The starting design is an antibody Fv, made of VH and VL domains, set against a FeoC domain-containing transcriptional regulator from Prosthecochloris.

Target: MSLVDLKDYLQKRKRVSIGDLSIHFRTSSTALEPMLEHWVRKGSVQKVAHEGCCQGTHVGCSCGGNHQEWYEWTGG

Starting design: VH: EVQLVESGGGLVQPGGSLRLSCAASGFTIRNFDMTWVRQAPGKGLEWVSYIYSKKGHTYYADSVKGRFTISRDNSKNTLYLQMNSLRAEDTAVYYCARLPILGTEYDEEVWGQGTLVTVSS VL: DIQMTQSPSSLSASVGDRVTITCQASQDIENLVNWYQQKPGKAPKLLIYDADNLATGVPSRFSGSGSGTDFTFTISSLQPEDIATYYCQQDLYLPYTFGQGTKVEIK

Numbering runs sequentially along each chain. All structures and binding outcomes here are computed predictions, not laboratory measurements.

The Fv sits on a mostly helical face of the target. VH meets target E33, P34, E37, R41 and K42, while VL covers target L3, V4, K7 and W39 and also reaches R41 and K42. Each step is compared with the baseline, the best design so far.

## Step 1

Problem: How do Y to F at VH position 50, L to R at VH position 102 and Y to L at VL position 96 affect complex formation?

Solution: It is predicted to be strongly disfavoured, with no reliable pose. F50 lacks the hydroxyl that hydrogen-bonds to target R41, and R102 brings positive charge to where leucine rests against target K42. Either could hurt, but the replacements cannot be judged separately.

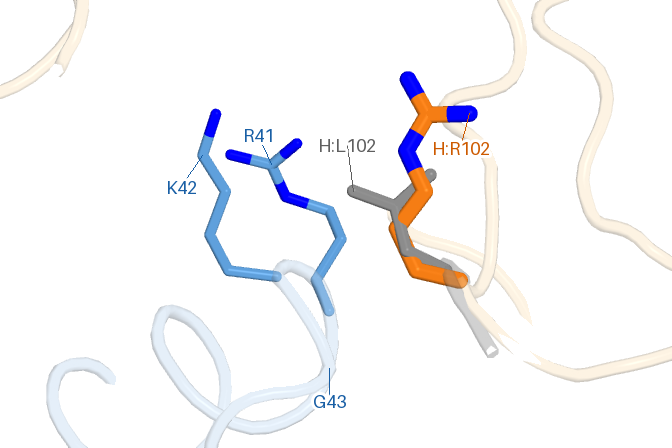
VH L102R, overlaid on the earlier pose near target R41, K42 and G43, with the old side chain gray, the new one orange and target residues blue. In every panel, a dashed line is a polar contact in that particular model; the text goes by what most predictions agree on, which may be fewer bonds.

## Step 2

Problem: True or false: with L to Y at VL position 32, the Fv binds less tightly?

Solution: False; it is predicted to bind more tightly, and becomes the baseline. Like leucine, this CDR-L1 tyrosine lies against target W39 and K42. Its broad ring may cover the indole and the lysine's carbon chain better, although VL D50 and L92 each lose some packing.

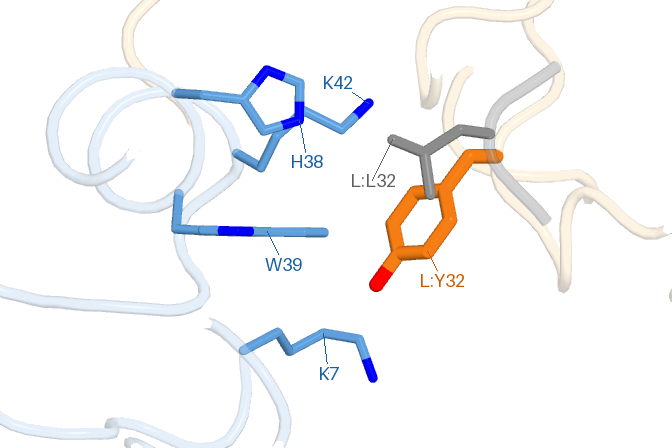
VL L32Y beside target K7, H38, W39 and K42.

## Step 3

Problem: Do H to N at VH position 57, L to I at VH position 99 and E to P at VL position 30 affect binding?

Solution: They seem to: predicted binding weakens sharply, and no dependable pose emerges. In the baseline, H57 rests on target P34, L99 on target R41, and E30 forms a salt bridge with target K7. Proline cannot keep that bridge, though all three replacements may contribute.

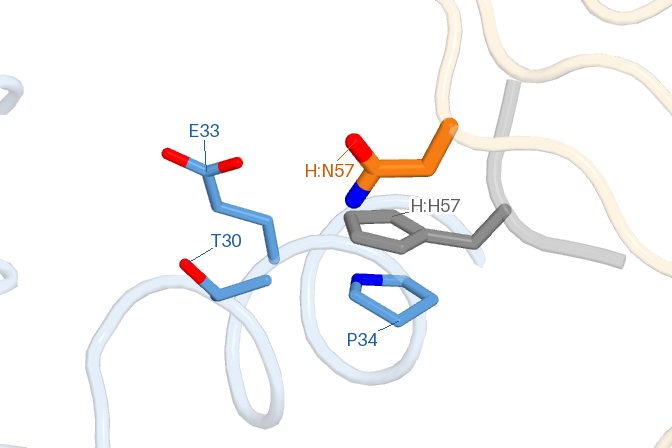
VH H57N near target T30, E33 and P34.

## Step 4

Problem: Should we expect Y to H at VH position 50, K to I at VH position 55 and D to Y at VL position 91 to leave binding intact?

Solution: No, the prediction is much worse, and the placement becomes uncertain. The replacements remove the side chains that hydrogen-bond to target R41 and form salt bridges with target E33 and K42, respectively. Lost charge pairing is a plausible cause.

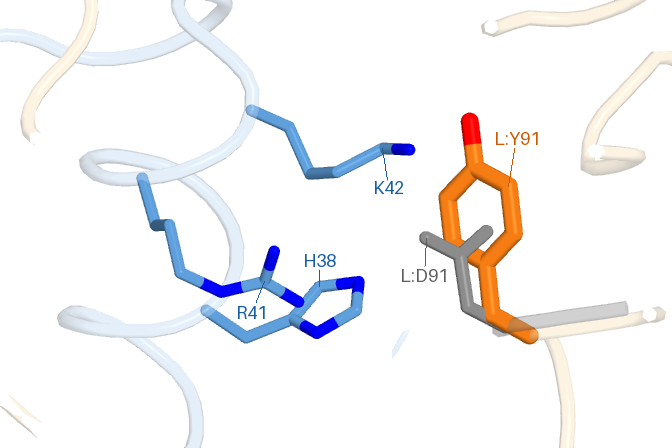
VL D91Y, overlaid on the earlier pose near target H38, R41 and K42.

## Step 5

Problem: Would E to W at VL position 30 loosen the Fv's hold?

Solution: Yes, the modelled hold loosens greatly, leaving no trustworthy pose. A bulky, neutral indole cannot replace the salt bridge to target K7. Together with step 3, this suggests that the glutamate matters.

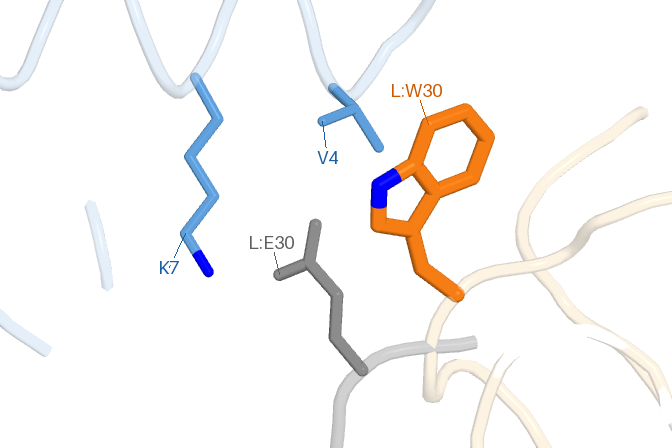
VL E30W near target V4 and K7.

## Step 6

Problem: What does L to D at VL position 92 do to complex formation?

Solution: It is predicted to be heavily disfavoured, without a settled pose. This CDR-L3 leucine nestles against target V4 and W39. Aspartate would remove nonpolar surface and probably bury a charge against that hydrophobic patch.

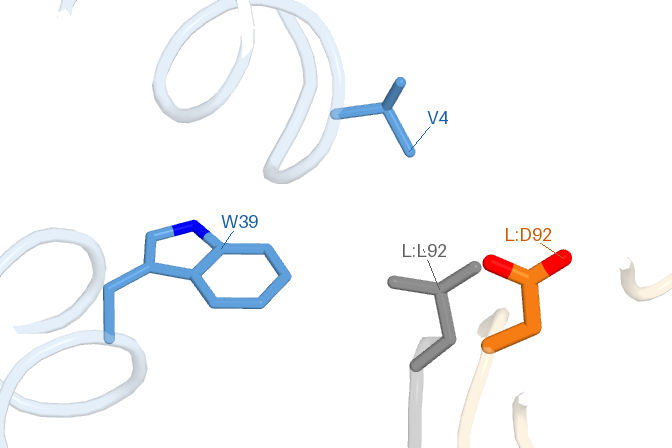
VL L92D, overlaid on the earlier pose near target V4 and W39.

## Step 7

Problem: True or false: I to A at VH position 101 makes binding less tight?

Solution: True, according to the prediction, so the baseline stands. The CDR-H3 isoleucine grazes target V40 and R41, while alanine only brushes R41. VH H57 gains a hydrogen bond to target E33 and VL D91 a salt bridge with R41, so the contacts explain this poorly. Isoleucine's bulk may support the loop.

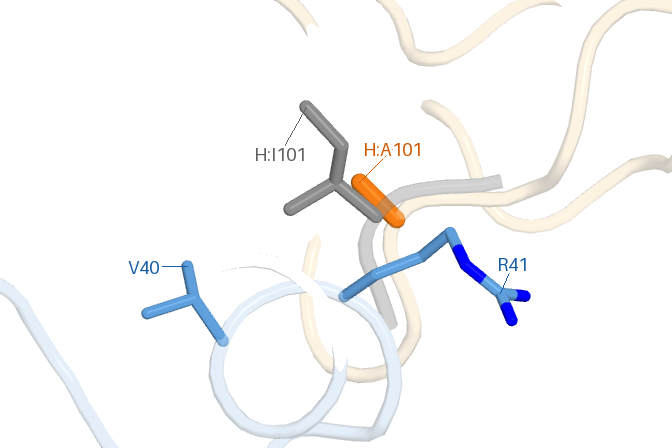
VH I101A near target V40 and R41.

## Step 8

Problem: Do Y to F at VH position 52, G to N at VH position 103 and L to Y at VL position 94 affect binding?

Solution: They seem to: predicted binding improves, giving a new baseline. F52 stays on target P34 but eases off E37. Neither G103 nor L94 has a steady contact, whereas N103 skims target G43 and Y94 lies against target L3. VH H57 and VL D91 also gain hydrogen bonds, to target E33 and H38 respectively. Wider hydrophobic coverage may help, but no single replacement can take the credit.

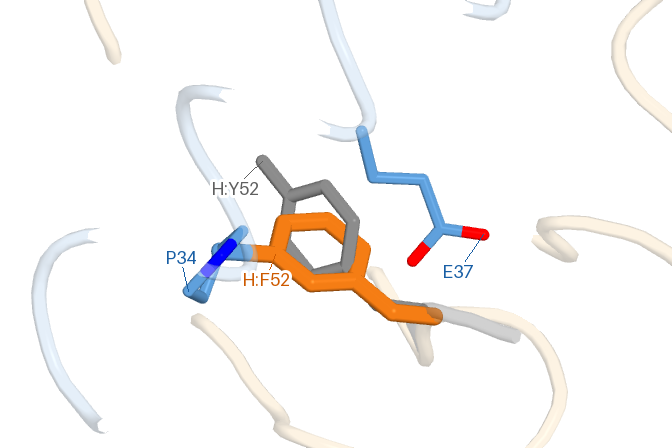
VH Y52F beside target P34 and E37.

## Step 9

Problem: Should we expect Y to S at position 32, D to I at position 50 and Y to N at position 96, all in VL, to preserve binding or change it?

Solution: The prediction changes greatly for the worse, and the Fv adopts a different pose. Y32's packing on target K7, W39 and K42 disappears, as do D50's salt bridge with K42 and Y96's hydrogen bonds to target H38 and R41. S32 and I50 merely graze target V59 and H58. Losing two rings and a charge probably unseats VL.

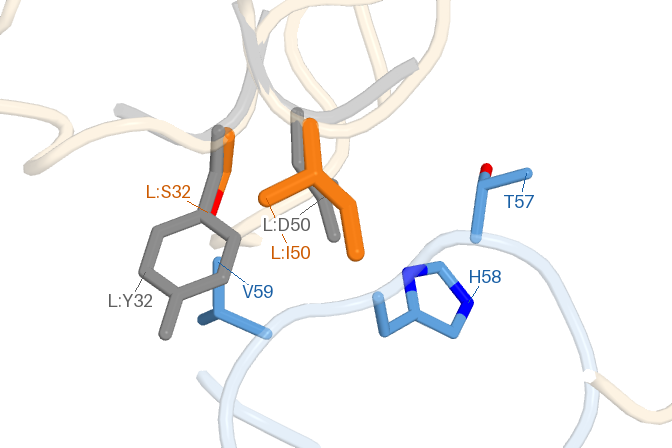
VL Y32S and D50I near target T57, H58 and V59, with the old binder overlaid on the new pose.

## Step 10

Problem: Would I to V at VL position 29 loosen the hold?

Solution: No, the predicted hold is about the same, and the baseline stays. Neither side chain makes steady contact with the target. VH H57 loses its hydrogen bond to target E33 at little apparent cost.

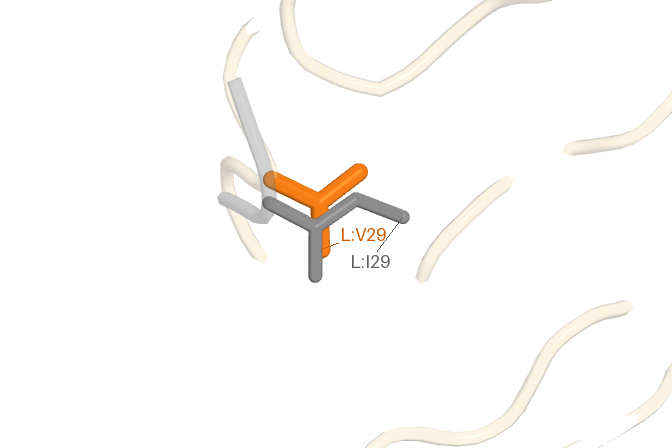
VL I29V, with no target residue close enough to draw.

## Step 11

Problem: How do Y to A at position 50, F to V at position 52 and L to P at position 102, all in VH, affect complex formation?

Solution: It is predicted to be far less favourable, with no convincing pose. Alanine cannot make Y50's hydrogen bond to target R41, and valine offers target P34 no ring. Proline lacks a backbone NH and may disturb L102's backbone hydrogen bond with R41. Their individual shares are unknown.

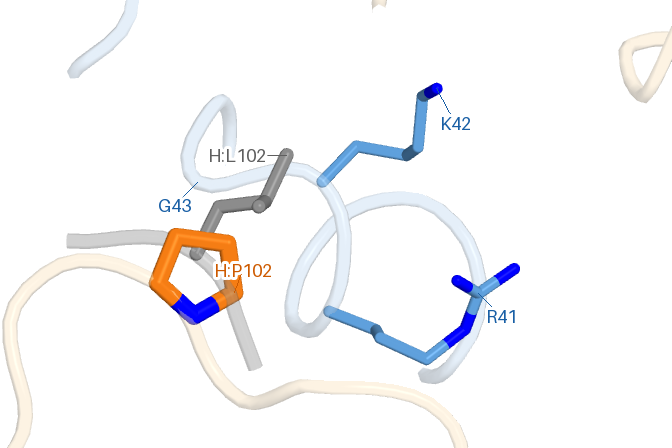
VH L102P, overlaid on the earlier pose near target R41, K42 and G43.

## Step 12

Problem: True or false: D to E at VH position 33, H to D at VH position 57 and D to N at VL position 91 weaken binding?

Solution: True; computed binding is far weaker and the pose is unresolved. D33 pairs with target R41 but lies close to target E37, where a longer acid may fit badly. D57 puts negative charge where histidine hydrogen-bonds to target E33, and N91 gives up the salt bridge with target K42. Any of these could be responsible.

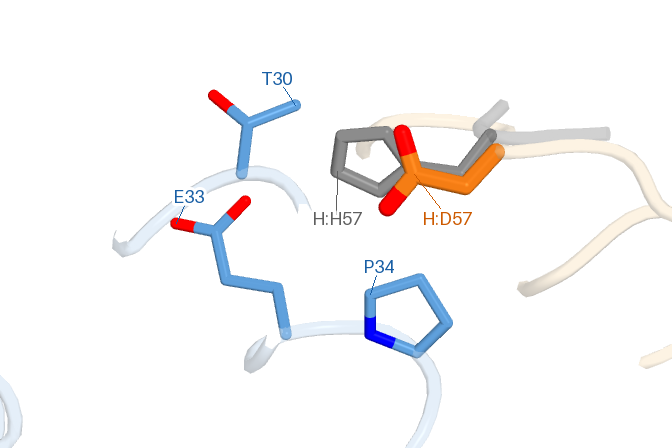
VH H57D, overlaid on the earlier pose near target T30, E33 and P34.

## Step 13

Problem: Do R to S at VH position 30, F to Y at VH position 52 and Y to W at VL position 96 affect binding?

Solution: They don't appear to in the prediction, so none is kept. VH position 30 has no steady target contact either way. Y52 extends its packing from target P34 to E33 and E37, while W96 only brushes target H38 and R41, losing tyrosine's hydrogen bonds. Gains and losses may cancel.

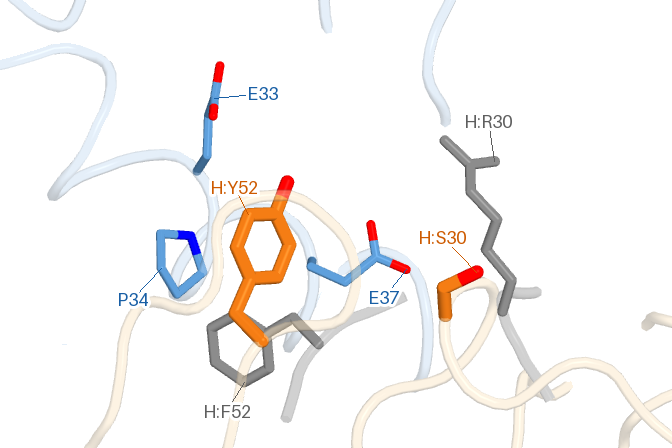
VH F52Y and R30S, shown with target E33, P34 and E37.

## Step 14

Problem: Should we expect L to W at VH position 102 to leave binding intact?

Solution: Yes, predicted binding is roughly equal, and leucine stays. Tryptophan keeps the backbone hydrogen bond with target R41 and the packing on K42. Neighbouring VH residues gain hydrogen bonds while VL loses some, so the extra bulk seems to bring no net benefit.

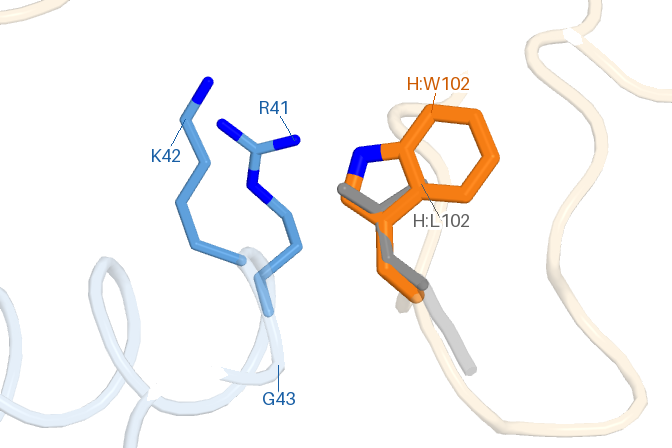
VH L102W beside target R41, K42 and G43.

## Step 15

Problem: Would Y to F at VL position 96 loosen the hold?

Solution: No, it is predicted to tighten it, and the replacement is kept. Removing the hydroxyl costs hydrogen bonds to target H38 and R41, but the ring stays against H38 and now meets target L3. Nonpolar packing may be worth more here than a polar group that must shed water to bind.

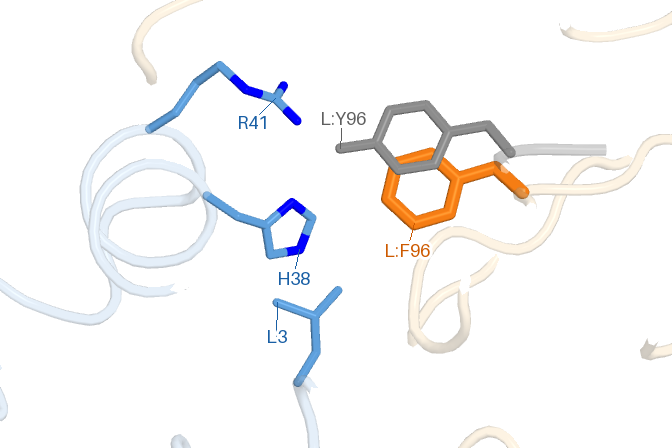
VL Y96F beside target L3, H38 and R41.

## The resulting design

The best design comes from step 15 and carries VH F52 and N103 with VL Y32, Y94 and F96. It is predicted to bind far better than the start, with a confidently modelled interface.

Final design: VH: EVQLVESGGGLVQPGGSLRLSCAASGFTIRNFDMTWVRQAPGKGLEWVSYIFSKKGHTYYADSVKGRFTISRDNSKNTLYLQMNSLRAEDTAVYYCARLPILNTEYDEEVWGQGTLVTVSS VL: DIQMTQSPSSLSASVGDRVTITCQASQDIENYVNWYQQKPGKAPKLLIYDADNLATGVPSRFSGSGSGTDFTFTISSLQPEDIATYYCQQDLYYPFTFGQGTKVEIK

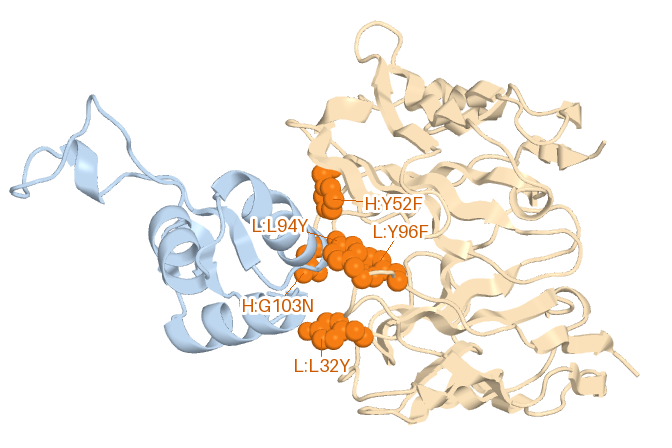
The whole final complex, with the target pale blue, the binder pale orange and side chains that differ from the start as orange spheres.

## What this target wants

The predictions favour hydrophobic cover for target L3, V4, H38 and W39, supplied by VL L92 and aromatic rings at VL positions 32, 94 and 96. In VH, they favour a ring at position 52 against target P34, isoleucine over alanine at 101, and leucine or tryptophan at 102, its backbone bonded to target R41.

Around this packing, the favoured designs match charges: VL E30 with target K7, VL D50 and D91 with target K42, VH D33 with target R41, and VH K55 with target E33. They also retain VH Y50 and H57. Apart from VL E30, these residues are only altered in combination, so their individual importance is less certain.

The clearest things to avoid are an acid at VL position 92 and a bulky neutral residue in place of VL E30. Extra hydrogen bonds alone do not guarantee a better prediction.